# Shaping an antibody Fv against the toxin HicA

The binder covers a surface of the Microgenomates group toxin HicA that is centred on a helix near the N-terminus. A hydrophobic patch flanks this helix on one side, and strands and loops flank it on the other.

Target: MSKLPFLKSREVLSLLFACGFEKVCTTGSHIRLRKGKHLVTVAFHSKGSIPVGTLKSIIRQSGLTQEEFFKRKP

Starting Fv: VH: QVQLVQSGAEVKKPGASVKVSCKASGYTLTEYNLHWVRQAPGQGLEWMGWIWARFGVTNYAQKVQGRVTMTADTSTSTAYMDLRSLRSDDTAVYYCAREDESGYFDVWGQGTTVTVSS VL: DIVMTQTPLSLSVTPGQPASISCKSSQSLLLVENVYVLYWYLQKPGQPPQLLIYEASNRASGVPDRFSGSGSGTDFTLKISRVEAEDVGIYYCMQGLNGKWTFGQGTKVEIK

Numbering is sequential along each chain, with no antibody scheme applied. Heavy-chain CDR-H2 lies over target Leu7, Leu15 and Ala18, while light-chain CDR-L1 reaches target Thr26 and Phe44. Binder glutamates pair with target Lys8 and Arg10. All structures here are predicted, and each outcome is calculated from the modelled interface rather than measured.

## 1. Heavy-chain L29F + light-chain V32A

Heavy-chain Leu29 has no stable target contact, while light-chain Val32 rests against target Thr26, Ser29, Ile31 and Phe44. The pair ranks better and becomes the working design. Phe29 also lacks a partner, Ala32 keeps only Phe44, and heavy-chain Glu101 loses its packing against target Lys8. Alanine may relieve crowding, but neither mutation can be credited alone.

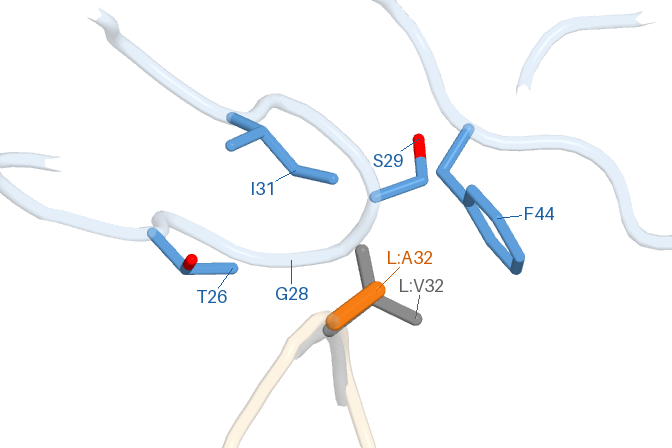
Light-chain V32A, old side chain gray and new orange, with target Thr26, Gly28, Ser29, Ile31 and Phe44 in blue. Throughout, dashed lines are the polar contacts of just the one model drawn; the text goes by what most predictions agree on, which may be fewer bonds.

## 2. Light-chain A60G

Ala60, in CDR-L2, makes no lasting contact with HicA. Removing its methyl group is predicted to be harmless but no gain, so alanine stays. Glycine is equally uninvolved.

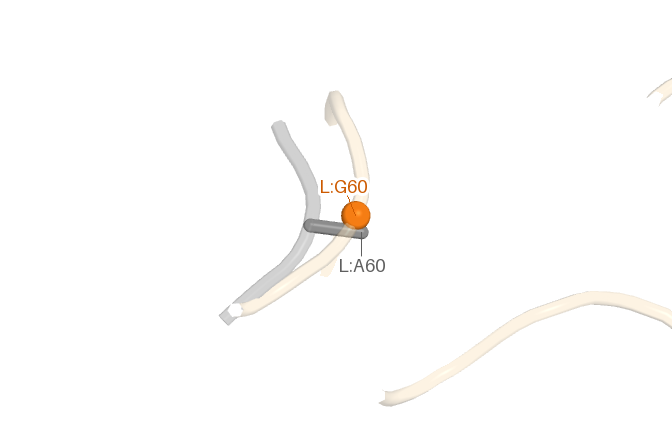
Light-chain A60G, with no target residue near enough to draw.

## 3. Heavy-chain S102H

Ser102 of CDR-H3 grazes target Arg10. Histidine is favored by the calculation and joins the working design. It too only grazes Arg10, so the contacts leave the gain unexplained.

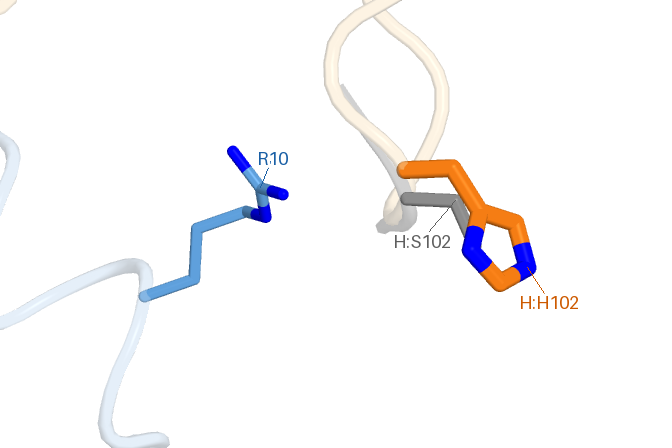
Heavy-chain S102H beside target Arg10.

## 4. Light-chain G99P

Gly99 in CDR-L3 lightly brushes target Phe17. Proline ranks far worse and is dropped. The Fv can no longer be placed reliably, perhaps because the loop needs a backbone conformation that proline's ring forbids.

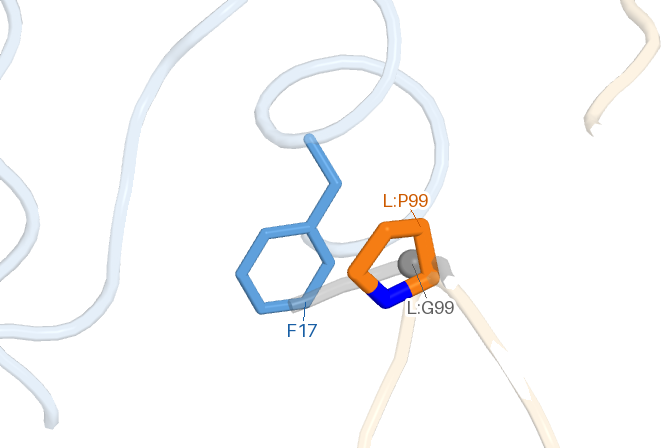
Light-chain G99P near target Phe17.

## 5. Light-chain A32S

Ala32, from step 1, sits against target Phe44. Adding a hydroxyl is predicted to diminish binding, and alanine is retained. Serine still meets Phe44, but a polar group probably suits that aromatic surface less well.

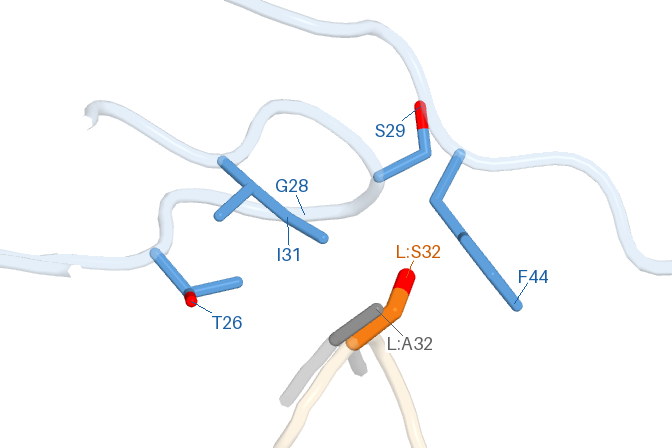
Light-chain A32S among target Thr26, Gly28, Ser29, Ile31 and Phe44.

## 6. Light-chain N98F

Asn98 in CDR-L3 leans on target Phe17 and hydrogen-bonds to the backbone of target Lys23. Phenylalanine is strongly disfavored by the calculation and is not kept. Its ring contacts both residues, and light-chain Val35 gains packing against target Phe44, but the hydrogen bond is gone. The added packing apparently cannot replace it.

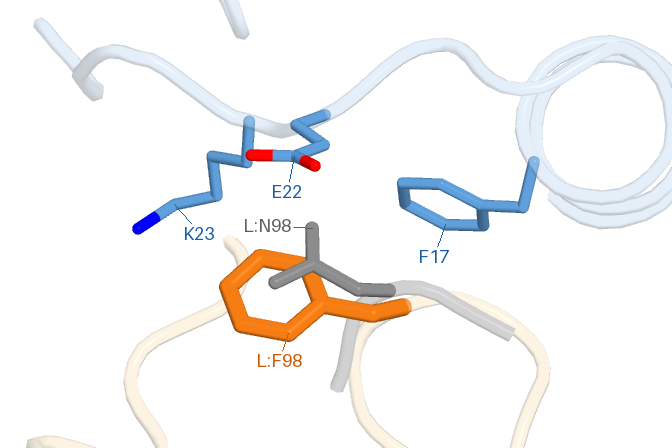
Light-chain N98F with target Phe17, Glu22 and Lys23.

## 7. Light-chain N98Y

This step again replaces Asn98, with its contacts to target Phe17 and the Lys23 backbone. Tyrosine ranks far worse, so asparagine remains. The ring meets the same two residues, and its hydroxyl does not restore the bond. Both aromatic results suggest that a short polar side chain fits here.

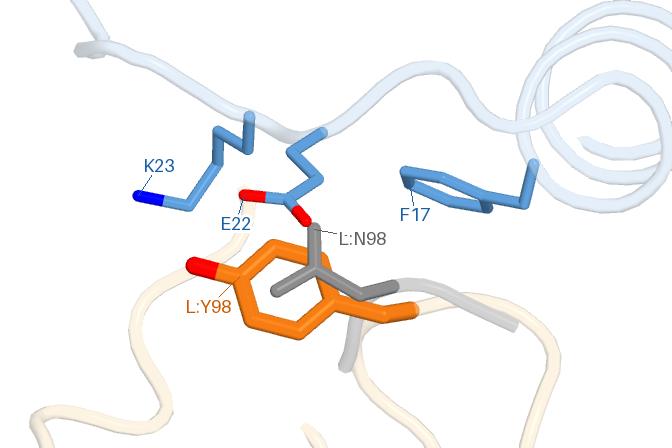
Light-chain N98Y with target Phe17, Glu22 and Lys23.

## 8. Light-chain V37E

Val37 of CDR-L1 just reaches target Arg10. The ranking hardly moves with glutamate, and valine stays. Glu37 does form a salt bridge with Arg10, while light-chain Val35 settles against target Phe44. The cost of desolvating the new charge may cancel its benefit.

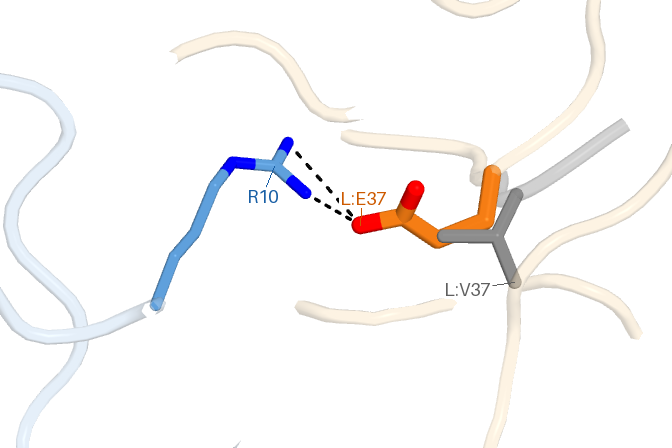
Light-chain V37E next to target Arg10.

## 9. Heavy-chain N59H

In the working design, Asn59 of CDR-H2 skims target Phe17 and Ala18. Histidine is predicted to be neutral and is not adopted. It sits more firmly on Ala18, but a lone methyl group probably offers little to bury.

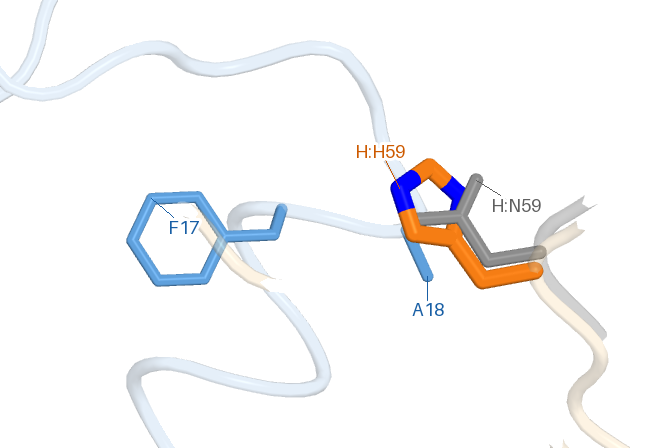
Heavy-chain N59H beside target Phe17 and Ala18.

## 10. Light-chain L31I

Leu31 in CDR-L1 makes a backbone hydrogen bond to target Thr26 and nestles against target Ile31 and Phe44. Its isomer is expected to hurt, so leucine is kept. Isoleucine preserves the first two contacts but loses Phe44, likely because branching nearer the backbone puts its bulk elsewhere.

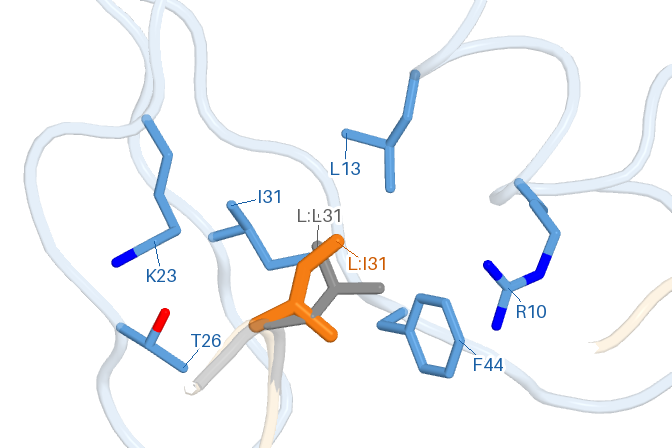
Light-chain L31I amid target residues including Thr26, Ile31 and Phe44.

## 11. Light-chain V35I

Val35, in the same loop, has marginal contact with target Phe44. Isoleucine ranks about level, leaving the working design unchanged. The larger side chain does lie against Phe44, though this extra contact seems to matter little.

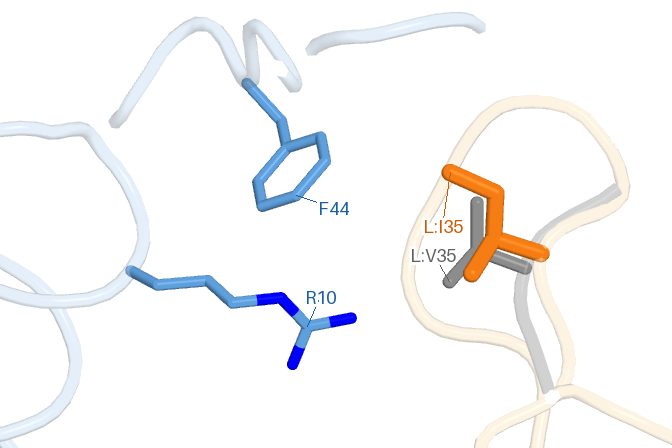
Light-chain V35I with target Arg10 and Phe44.

## 12. Heavy-chain V57L

Val57 of CDR-H2 fits against target Leu15 and Lys71. Leucine is predicted to be very harmful and is discarded. Both contacts persist, yet light-chain Asn98 loses its hydrogen bond to the target Lys23 backbone. The longer side chain may shift how the whole Fv sits.

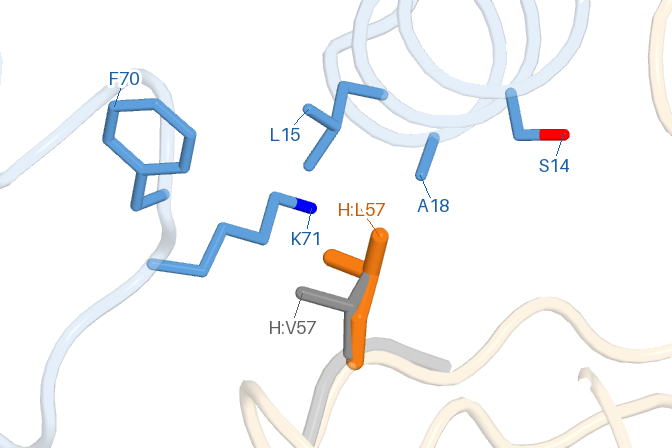
Heavy-chain V57L among target Ser14, Leu15, Ala18, Phe70 and Lys71.

## 13. Heavy-chain W52L

Trp52 in CDR-H2 spans target Leu7, Glu11 and Leu15. The calculation disfavors leucine, and tryptophan stays. Leu52 loses Leu7 and scarcely reaches the other two, suggesting that this patch needs the breadth of the indole.

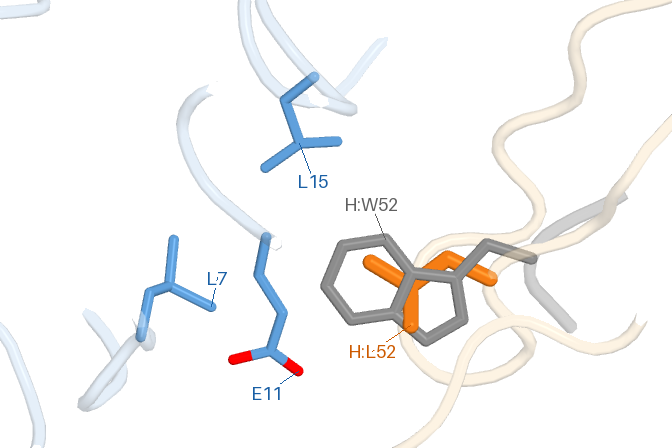
Heavy-chain W52L facing target Leu7, Glu11 and Leu15.

## 14. Heavy-chain R54I

Arg54, also in CDR-H2, makes glancing contact with target Pro5, Phe6 and Leu7. Isoleucine is predicted to diminish binding sharply and is rejected. No dependable binding orientation emerges. Such light contacts do not explain this, though arginine might support the loop's shape.

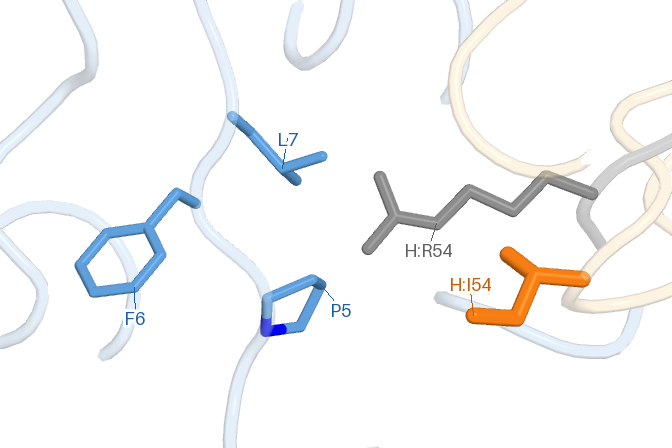
Heavy-chain R54I near target Pro5, Phe6 and Leu7.

## 15. Heavy-chain E99Q

Glu99 in CDR-H3 has no consistent partner on HicA. Its neutral counterpart ranks worse, so the acid is retained. Gln99 brushes target Arg10. The lost charge may have provided longer-range attraction to this basic stretch.

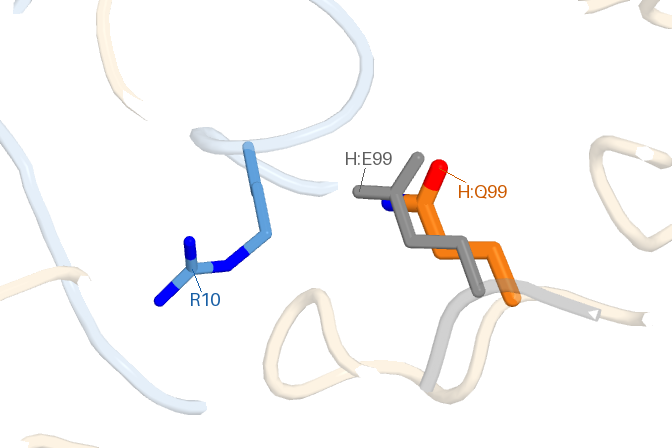
Heavy-chain E99Q close to target Arg10.

## 16. Heavy-chain R54Q + light-chain L30I

Heavy-chain Arg54 skirts target Pro5, Phe6 and Leu7, and light-chain Leu30 of CDR-L1 makes a backbone hydrogen bond to target Lys23. Together the mutations are expected to hurt badly, and neither is kept. The modelled placement is too uncertain to read contacts from. Step 14 makes the loss of arginine a plausible cause, but L30I may contribute.

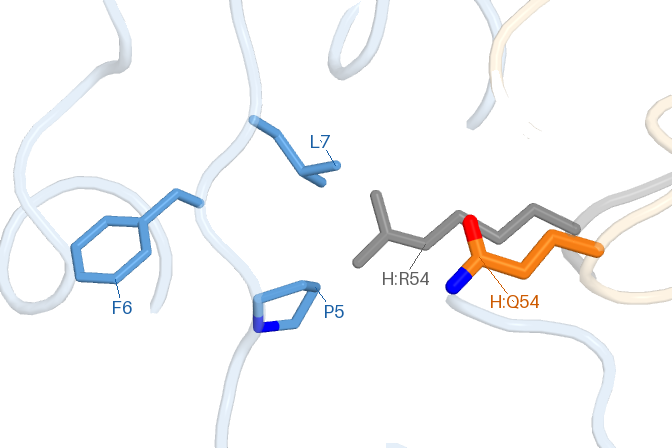
Heavy-chain R54Q, overlaid on the earlier design's pose, with target Pro5, Phe6 and Leu7.

## 17. Heavy-chain N33H

Asn33 of CDR-H1 hydrogen-bonds to target Ser14 in the starting model but only grazes it in the working design. Histidine is predicted to boost binding and is carried forward. It both hydrogen-bonds to Ser14 and lies against it, while heavy-chain Phe55 and Asn59 gain packing against target Pro5 and Ala18, respectively. The imidazole's longer reach probably helps seat the heavy chain on the helix.

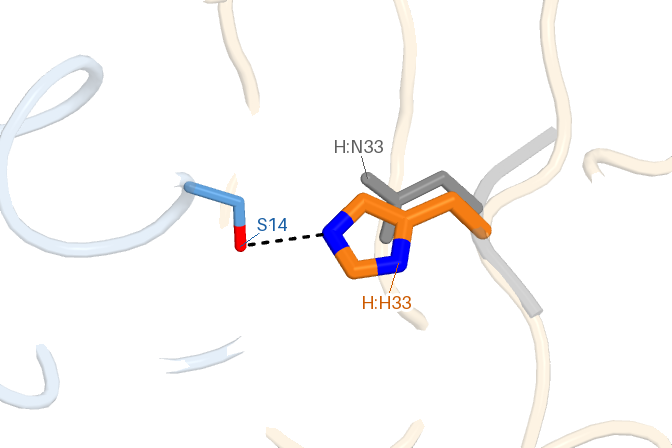
Heavy-chain N33H beside target Ser14.

## 18. Heavy-chain T58I

Thr58 in CDR-H2 makes faint contact with target Ala18. The calculation is indifferent to isoleucine, so threonine stays. Ile58 only skims target Ala18 and Lys71, presumably burying too little surface to matter.

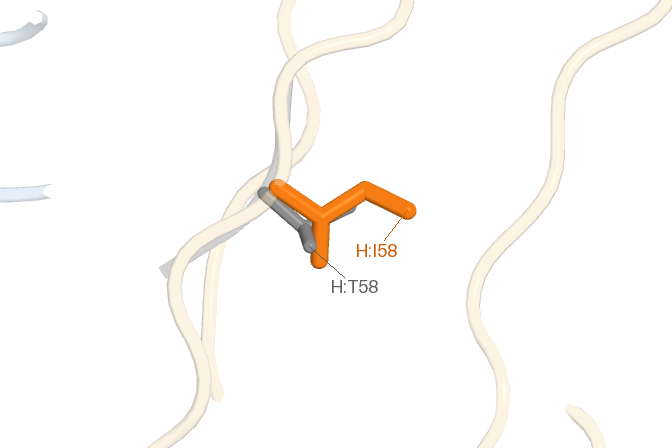
Heavy-chain T58I, with no target residue within drawing range.

## The final design

The best design comes from step 17 and ranks far better than the start, with a confidently predicted interface. It carries heavy-chain L29F + N33H + S102H and light-chain V32A.

Final Fv: VH: QVQLVQSGAEVKKPGASVKVSCKASGYTFTEYHLHWVRQAPGQGLEWMGWIWARFGVTNYAQKVQGRVTMTADTSTSTAYMDLRSLRSDDTAVYYCAREDEHGYFDVWGQGTTVTVSS VL: DIVMTQTPLSLSVTPGQPASISCKSSQSLLLAENVYVLYWYLQKPGQPPQLLIYEASNRASGVPDRFSGSGSGTDFTLKISRVEAEDVGIYYCMQGLNGKWTFGQGTKVEIK

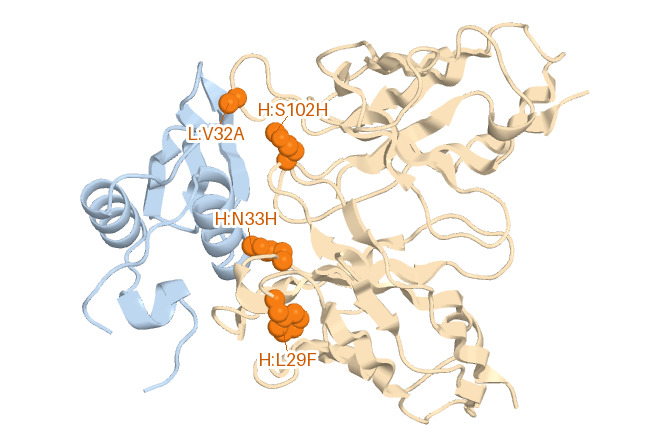
The whole final complex, with the target pale blue, the binder pale orange and side chains that differ from the start as orange spheres.

## What HicA wants from a binder

The predictions favor broad aromatic cover of target Leu7, Leu15 and Ala18, supplied by heavy-chain Trp50, Trp52 and Phe55, with compact Val57 alongside. At target Ser14 they prefer heavy-chain His33, which both packs and hydrogen-bonds. Acids suit the basic stretch: heavy-chain Glu101 pairs with target Lys8 and light-chain Glu55 with target Arg10. Heavy-chain Arg54, Glu99 and His102 are favored despite little direct contact.

Around target Phe44, the models prefer light-chain Leu31 and a small nonpolar residue at light-chain position 32, with CDR-L1 backbone hydrogen bonds to target Thr26 and Gly28. Beside target Phe17, they favor short, polar light-chain Asn98, although its hydrogen bond is not evident in the final model.

The calculations argue against aromatics at light-chain 98, proline at light-chain 99, and leucine at heavy-chain 52 or 57. Extra contacts at lightly engaged positions, even a salt bridge, often bring no predicted gain.